# Fitting a nanobody to an RNA phosphodiesterase

A site that mixes arginines, aspartates and exposed aromatic rings poses a chemical problem: a binder must cover the greasy surfaces without stranding a charge away from water or a partner. Here the site belongs to RNA 2',3'-cyclic phosphodiesterase from Halobacteria, and the binder is a nanobody.

Target sequence: MPRLFVSVDLPERLTGAFADVQELLRGTESLRFTDPAQAHCTLKFLGDADESRVGDVVEALESAVDSAAVDPFESEVGGLGVFPSTDYISVVWVGIRERYGADELTRLAEAVERETVNRGFDEADHTFTPHFTLARMDDARGKREVLDYLDEDPTVGRFEVDEIRLTESTLTEEGPEYETRARVSL

Starting nanobody: QVKLEESGGGSVQTGGSLRLTCAASGRTFILDIMGWFRQAPGKEREFVSGIFRSGSPLGYADSVKGRFTISRDNAKNTVDLQMNSLKPEDTAIYYCAAQDIDDPPDGPYGFHYWGQGTQVTVSS

A model of the two together, with the target as the first chain:
């Protein structure tokens, strides 16, 4: 069964700047950094789905884009954050600037949520926070250093969001591999 | 293909103890951090405790520190929550949750897999 999520991917031209932001954290213990070439903003995690349902998902995405009525927009990637919270850090991420694309991404994510739920996929159990994951923590040793960096407020860059993707994730012994199953233009 | 099942819930009096167990089955190799959340009637679901794949605790909510202990057995694919000195305020449905190892989180807690929950009731 394919493991699916809906994403907006970081363009190749920004992978260097993304890696430069990761470098701010390089001295921190117990961080497992993501591959900048695979960086993406997840709009909805769908999980395991029967191959026969892929067509239904693509139709849901087409309906979502149509109903959201969001034209292609510029987003600015910047600002550090953590999940679940500053008290309990498992993920370090870079966000989308509130006045530069975050509202548009949120409208897209809400439309994707509605259309996929209408077709029998599970409801999300949390509020959407647009982000690109920089690193995951393997244990708590690096927490203090991560907290010190939160004030840095770095910027990765700006890019135009003009499509959303249906992405398949496959976990291999060498790490995750991603395949684009479909693209839906805004 | 990942299933999380909670067990060990029930009713106890104030000061009692319970041990919750979460058993993961299916493609468990995709699981990273695991943990426990709880939800009392009419309240939001809240983080209780989490544990890294390494076995180190991610942390404990202030309301349970010193009373609850999280532990993990990767060979058995289980996560336990030992709950001591229970109070009426601990009454809730307790949910096991897990993060996907390679998928970015899409929310404040970033947990993608959830159990159905087990009821814990602490009487005065």
């Amino acid at each position: 069964m394919p493991r699916l999520f809906v994403s907006v991917d970081l363009p190749e031209r920004l992978t260097g700047a993304f890696a430069d932001v990761q470098e701010l954290l390089r001295g921190t213990e117990s961080l497992r950094f993501t591959d900048p070439a695979q960086a993406h903003c997840t709009l909805k995690f769908l999980g395991d789905a029967d191959e026969s349902r892929v067509g239904d998902v693509v139709e849901a995405l087409e309906s979502a884009v149509d109903s959201a009525a969001v034209d292609p927009f510029e987003s600015e990637v910047g600002g550090l954050g953590v999940f679940p919270s500053t008290d309990y850090i498992s993920v370090v991420w870079v966000g989308i600037r509130e006045r530069y694309g975050a509202d548009e991404l949120t409208r897209l994510a809400e439309a994707v949520e509605r259309e996929t739920v209408n077709r029998g996929f599970d409801e999300a159990d949390h509020t959407f926070t647009p982000h690109f994951t920089l690193a995951r923590m393997d244990d708590a040793r690096g927490k203090r250093e991560v907290l010190d960096y939160l004030d840095e407020d770095p910027t990765v860059g700006r890019f135009e969001v003009d499509e959303i993707r249906l992405t398949e994730s496959t976990l291999t012994e060498e790490g995750p591999e991603y395949e684009t199953r479909a693209r839906v233009s805004l | 293909q990942v299933k999380l099942e909670e067990s060990g819930g029930g009713s106890v009096q104030t000061g009692g103890s319970l041990r919750l167990t979460c058993a993961a089955s299916g493609r468990t190799f995709i699981l990273d951090i695991m943990g426990w959340f709880r939800q009392a009637p009419g309240k939001e679901r809240e983080f209780v405790s989490g544990i890294f794949r390494s076995g180190s605790p991610l942390g404990y909510a202030d309301s349970v520190k010193g009373r609850f202990t999280i532990s993990r057995d990767n060979a058995k694919n289980t996560v336990d929550l030992q709950m001591n000195s229970l109070k009426p305020e601990d009454t809730a449905i307790y949910y096991c949750a897990a993060q996907d190892i390679d998928d970015p989180p899409d929310g404040p807690y970033g947990f993608h897999y959830w159990g159905q929950g087990t009821q814990v009731t602490v009487s005065s």

All structures and binding effects here come from computation, not experiment. Numbering is sequential along each chain, rather than by an antibody scheme. Each nanobody mutant is built on and compared with the running best, and only improvements carry forward.

## CDR3 and its flanking loops

What do G59I and G107L do, when these glycines only graze the target, Gly59 at Tyr88 and Gly107 at Phe83, His126 and Thr127?

Predicted binding is far weaker, and no reliable bound arrangement emerges. One or both positions may lack room for a large side chain.

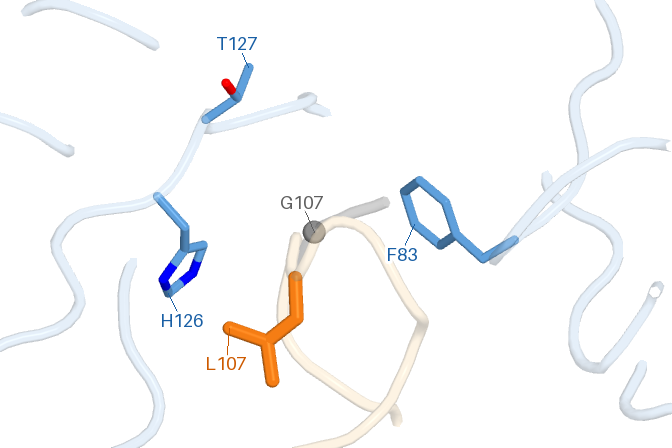
G107L near target Phe83, His126 and Thr127, with the old residue gray, the new orange and the target blue. These views use one predicted model apiece and draw its polar contacts as dashes; the description keeps to bonds found in a majority of the models.

Binder Arg27 pairs with target Asp48, and binder Asp100 with target Arg3. How do R27K and D100W fare?

Computed binding is about unchanged. Lys27 finds no lasting partner, while Trp100 lies against target Arg3, Phe45 and Ser169. New packing may offset the lost salt bridges.

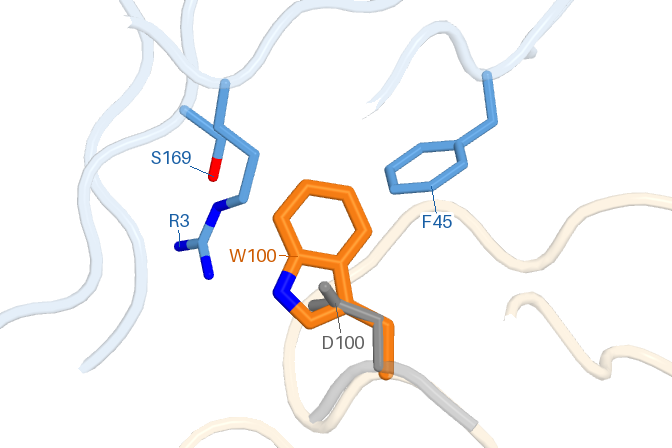
D100W with target Arg3, Phe45 and Ser169.

## The CDR2 patch

Binder Phe52 rests on the target stretch from Met137 to Ala140. What does F52Q do?

It is predicted to weaken binding. Gln52 hydrogen-bonds to the backbone of target Asp138 and Asp139, apparently a poor exchange for the ring's broad coverage.

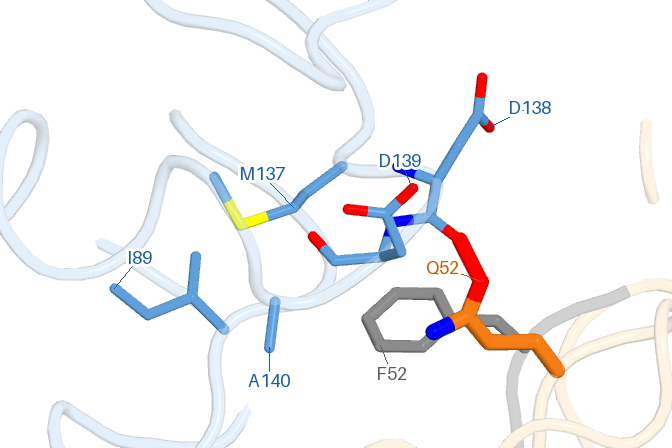
F52Q beside target Met137 through Ala140.

What if F52I offers that same stretch a branched hydrocarbon?

Computed binding goes down. Ile52 packs only against target Asp139, suggesting that hydrophobicity cannot replace the ring's shape and reach.

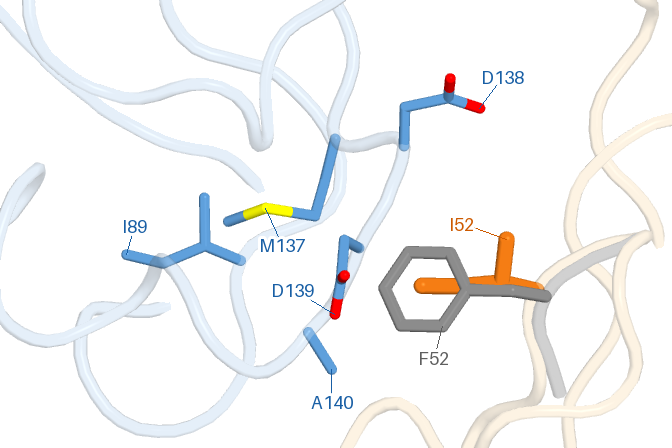
F52I beside target Met137 through Ala140.

Binder Asp102 pairs with target Arg3 and hydrogen-bonds to target Ser169. What happens when D102M accompanies another ring replacement, F52L?

The result is a predicted loss. Leu52 reaches only target Asp139 and Ala140, while Met102 packs against target Arg3, Thr170 and Leu171 without those polar bonds. Either mutation could be responsible.

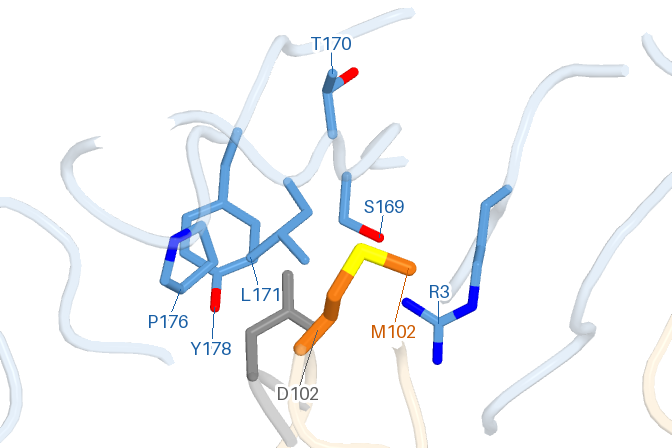
D102M among target Arg3, Ser169, Thr170 and Leu171.

## CDR3 along the target surface

Beyond Asp102, binder Pro105 touches target Phe83 and Val91, Pro108 target His126, and Tyr109 target Pro84. What comes of D102N, P105A, P108L and Y109N?

Predicted binding holds roughly level. Asn102 hydrogen-bonds to target Arg32, Ala105 meets target Phe45, Leu108 makes little contact, and Asn109 bonds to target Asp125's backbone. The new contacts seem to balance those lost.

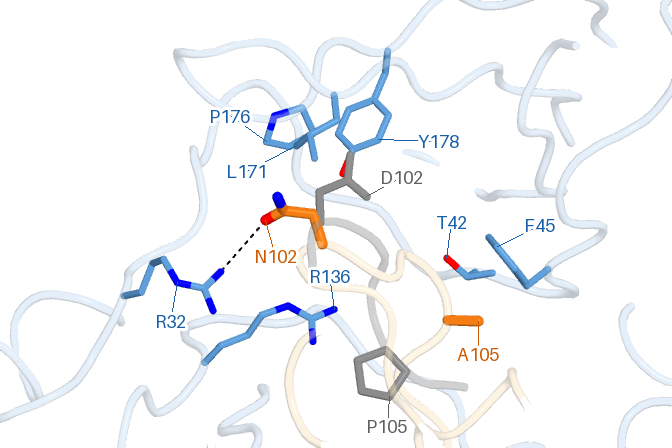
D102N and P105A with target Arg32, Phe45, Leu171 and Pro176.

How do D100K and G107A fare, replacing the partner of target Arg3 and the glycine near target His126?

They are predicted to destabilize the complex greatly. Lys100 puts positive charge beside Arg3, Ala107 only brushes His126, and salt bridges elsewhere disappear. Repulsion is a plausible cause, though losing the glycine may contribute.

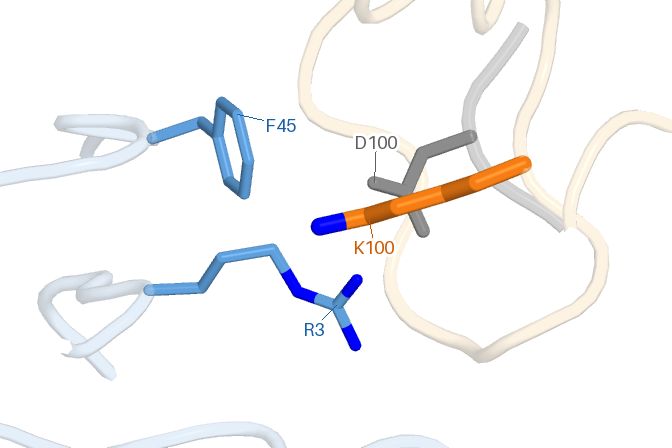
D100K with target Arg3 and Phe45.

Binder Leu58 leans on target Tyr88. What if L58D joins D100N, P105G and P108T, which replace the residues meeting target Arg3, Phe83 and His126?

Predicted binding is weaker. Asp58 keeps Tyr88 and bonds to target Ile89's backbone, but Asn100 has no salt bridge, and Gly105 and Thr108 scarcely reach the target. Losing both prolines may also loosen the loop.

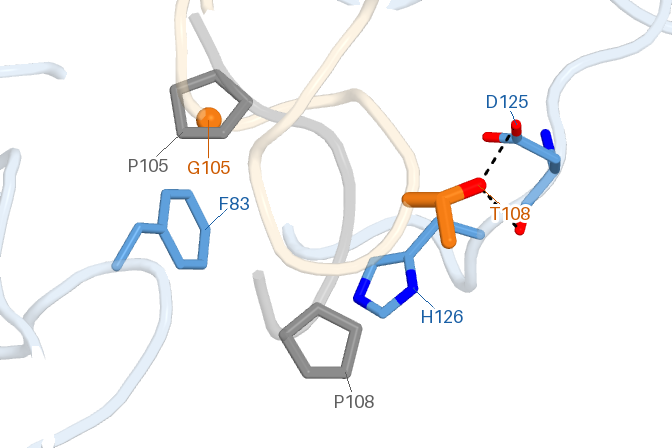
P108T and P105G near target Phe83, Asp125 and His126, with the old binder overlaid on the new pose.

Binder Asp100 has both its salt bridge to target Arg3 and a backbone hydrogen bond to target Arg136. What does D100E alone do?

It brings a predicted loss. Glu100 keeps the salt bridge, but the backbone bond goes, as does binder Asp32's pairing with Arg136. The extra methylene may displace the loop.

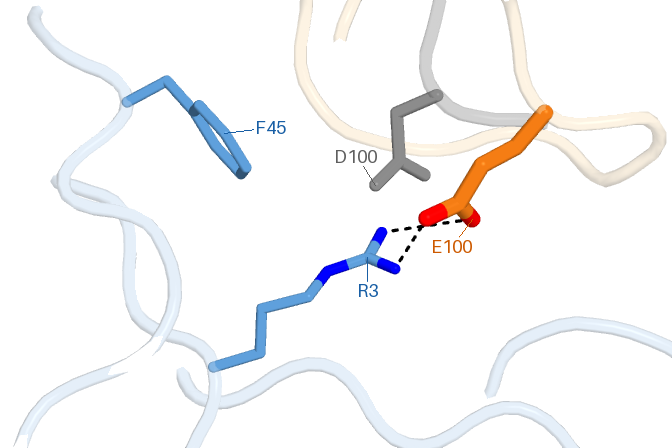
D100E with target Arg3 and Phe45.

With binder Gly59 skimming target Tyr88 and binder Tyr109 against target Pro84, what follows from G59S and Y109R?

Computed binding hardly moves. Ser59 packs against Tyr88 and Arg109 bonds to target Asp125's backbone, perhaps compensating for hydrogen bonds lost elsewhere.

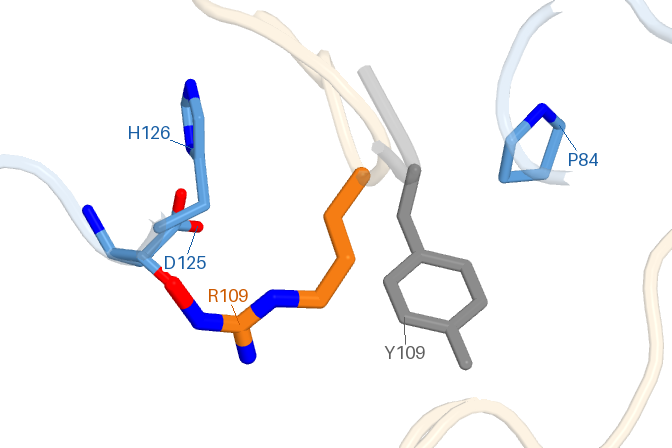
Y109R with target Pro84, Asp125 and His126.

Binder Pro105 sits against target Phe83 and Val91, its backbone bonded to target His131. What does P105N do?

It is predicted to strengthen binding, and this mutant becomes the running best. Asn105 meets target Phe45 and hydrogen-bonds to target His126. The pose shifts, bringing CDR1 against target Leu171 through Glu173, so the benefit may come from the whole rearrangement.

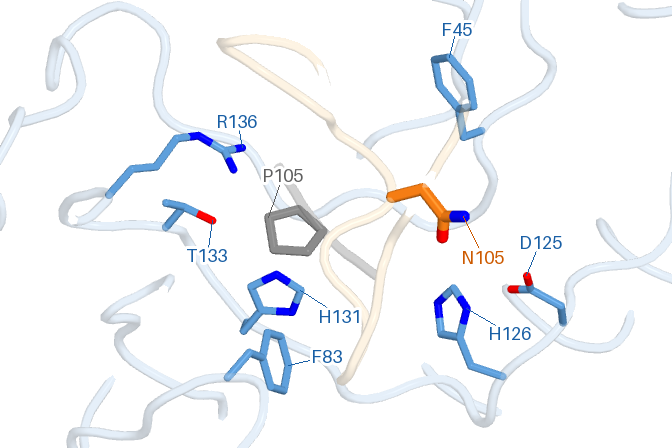
P105N among target Phe45, Phe83, His126 and His131.

Binder Ile101 now makes backbone hydrogen bonds to target Arg32 and Arg136, and binder Pro108 touches target His126. How do I101G and P108V fare?

Computed binding goes down. The pose moves again, Gly101 keeps only the Arg136 bond, and Val108 makes just glancing contact. Both mutations could make the loop more flexible.

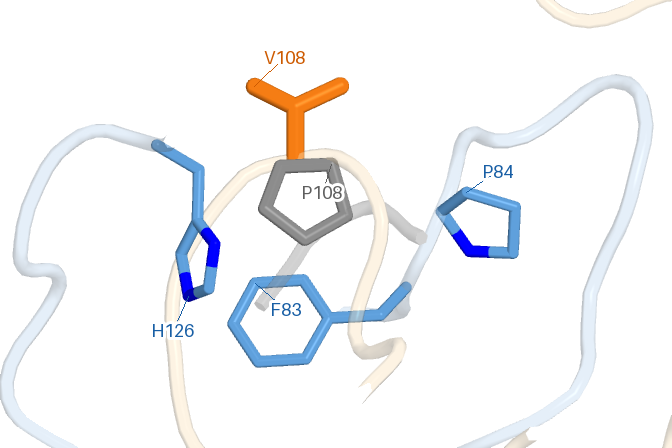
P108V with target Phe83, Pro84 and His126.

## The CDR1 edge

Binder Arg27 and Asp100 contact target Leu171, Phe29 lies on target Thr172 and Glu173, and Gly59 grazes target Tyr88. What do R27Y, F29N, G59W and D100I do together?

The predicted loss is large, and modelling finds no dependable pose to explain it. Bulk at position 59 is again a suspect, but is not isolated.

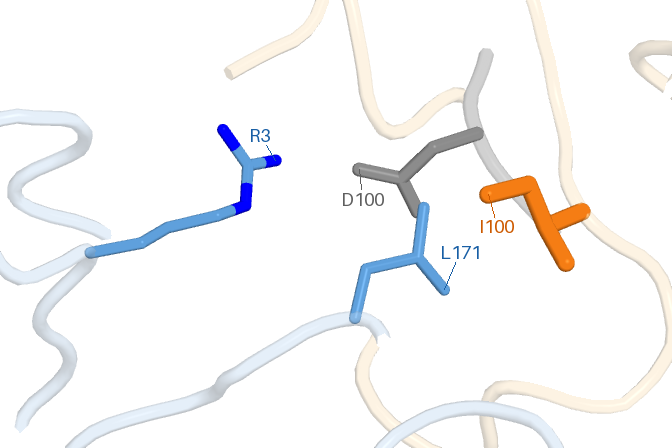
D100I with target Arg3 and Leu171.

What if F29M alone replaces the ring lying on target Thr172 and Glu173?

Predicted binding stays about the same. Met29 makes no persistent contact, while binder Asp102 gains a salt bridge to target Arg32. The ring's contacts appear dispensable or readily offset.

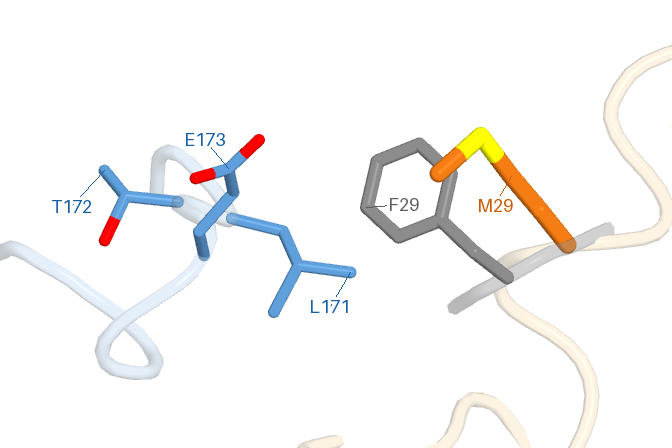
F29M near target Leu171, Thr172 and Glu173.

## The aromatic patch and its charged neighbours

Binder Tyr109 touches target Pro84, whereas binder Gly110 has no regular partner. What comes of Y109F and G110D?

They are predicted to stabilize the complex, and both join the running best. Phe109 spans target Pro84 and Tyr88, and Asp110 hydrogen-bonds to target His126 despite the like charge of target Asp125 nearby. Either contact might supply the gain.

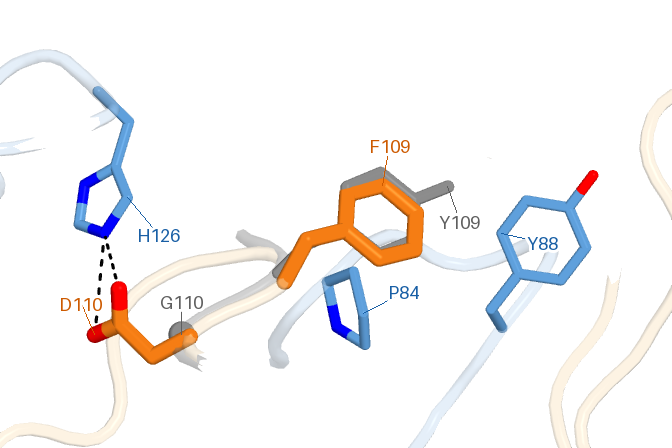
Y109F and G110D with target Pro84, Tyr88 and His126.

Binder Pro108 now nestles against target Phe83, Pro84 and His126, with Gly107 brushing the same patch. What do G107L and P108N do?

Predicted binding is weaker. Neither new residue holds on to the target, suggesting that the glycine–proline pair shapes a turn suited to this surface.

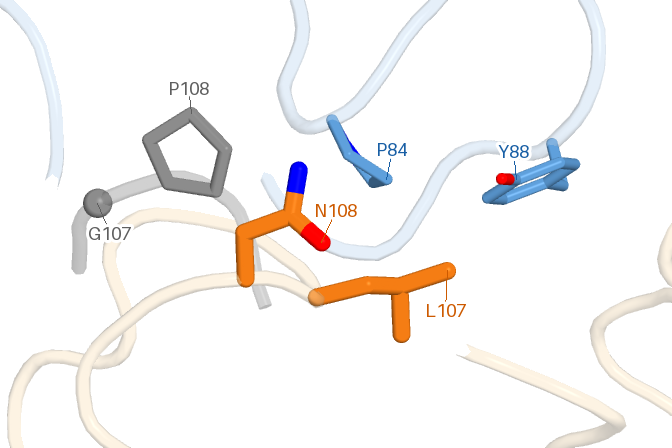
P108N and G107L near target Pro84 and Tyr88, with the old binder overlaid on the new pose.

Binder Asp32 pairs with target Arg32, Ser56 bonds to target Ala140, Asn105 touches target Thr42 and Phe45, and Asp110 bonds to target His126. How do D32Y, S56D, N105R and D110G fare?

Computed binding goes down sharply. In a shifted pose, Tyr32, Asp56 and Gly110 make little or no contact, and Arg105 presses against target Arg3. Repulsion and lost polar bonds probably combine.

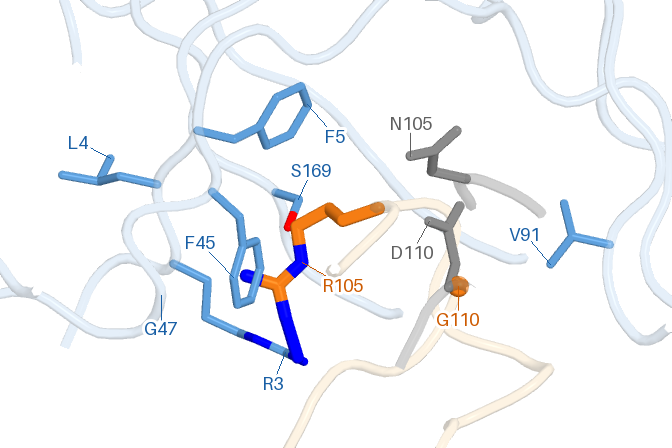
N105R and D110G near target Arg3, Phe45 and Val91, with the old binder overlaid on the new pose.

Binder Asp32 also lies near target Asp138. Asp100 pairs with target Arg3, Asp103's backbone bonds to target Arg136, and Asn105 still meets target Thr42 and Phe45. What follows from D32R, D100E, D103A and N105I?

The result is a predicted gain, and all four are kept. Binder Arg32 pairs with Asp138 and bonds to the backbones of target Ser90 and Met137, despite neighbouring target arginines. Ile105 packs against target Phe83, Val91 and Arg136, while Glu100 and Ala103 preserve their predecessors' bonds. Positions 32 and 105 are plausible contributors, but no mutation is isolated.

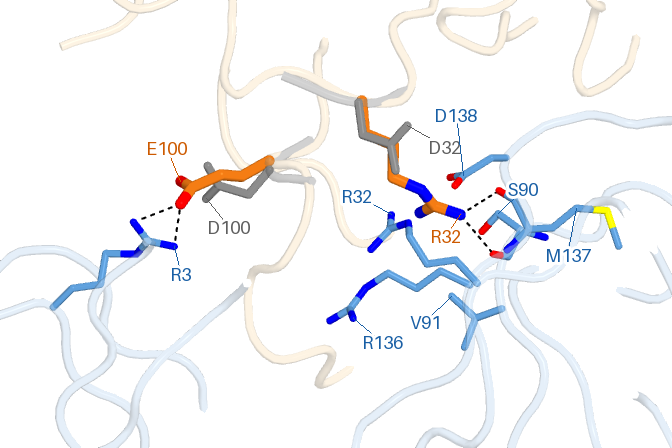
D32R and D100E among target Arg3, Arg32, Ser90, Arg136, Met137 and Asp138.

## The whole interface

The best design overall carries D32R, D100E, D103A, P105I, Y109F and G110D. Its predicted binding is far stronger than the starting nanobody's, and its interface is confidently modelled.

Final sequence: QVKLEESGGGSVQTGGSLRLTCAASGRTFILRIMGWFRQAPGKEREFVSGIFRSGSPLGYADSVKGRFTISRDNAKNTVDLQMNSLKPEDTAIYYCAAQEIDAPIDGPFDFHYWGQGTQVTVSS

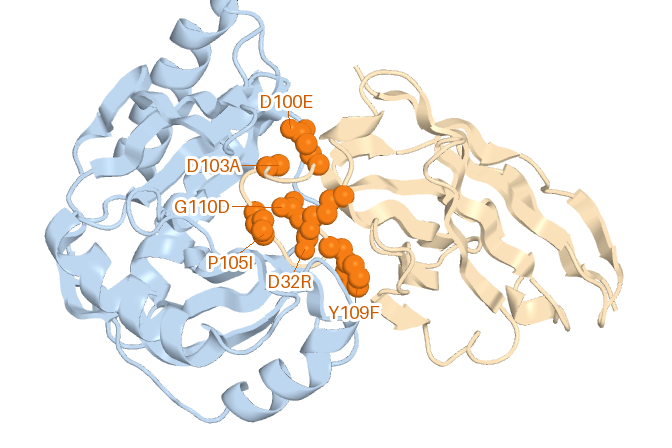
The final complex, with the target pale blue, the binder pale orange and side chains that differ from the start as orange spheres.

The predictions favor a CDR3 that joins acidic side chains to nonpolar packing. Binder Glu100 and Asp102 face the target's arginines, while Pro104, Ile105, Pro108 and Phe109 cover its aromatic surfaces. In CDR2 they favor phenylalanine at 52 over every replacement tried. Arginine at binder position 32, reaching target Asp138, is supported only in combination, as is Glu100, which alone is a predicted loss in the starting design.

With less certainty, because these mutations come in groups, the predictions discourage bulk at binder position 59, replacing binder Gly107, and positive charge at binder positions 100 or 105 beside target Arg3.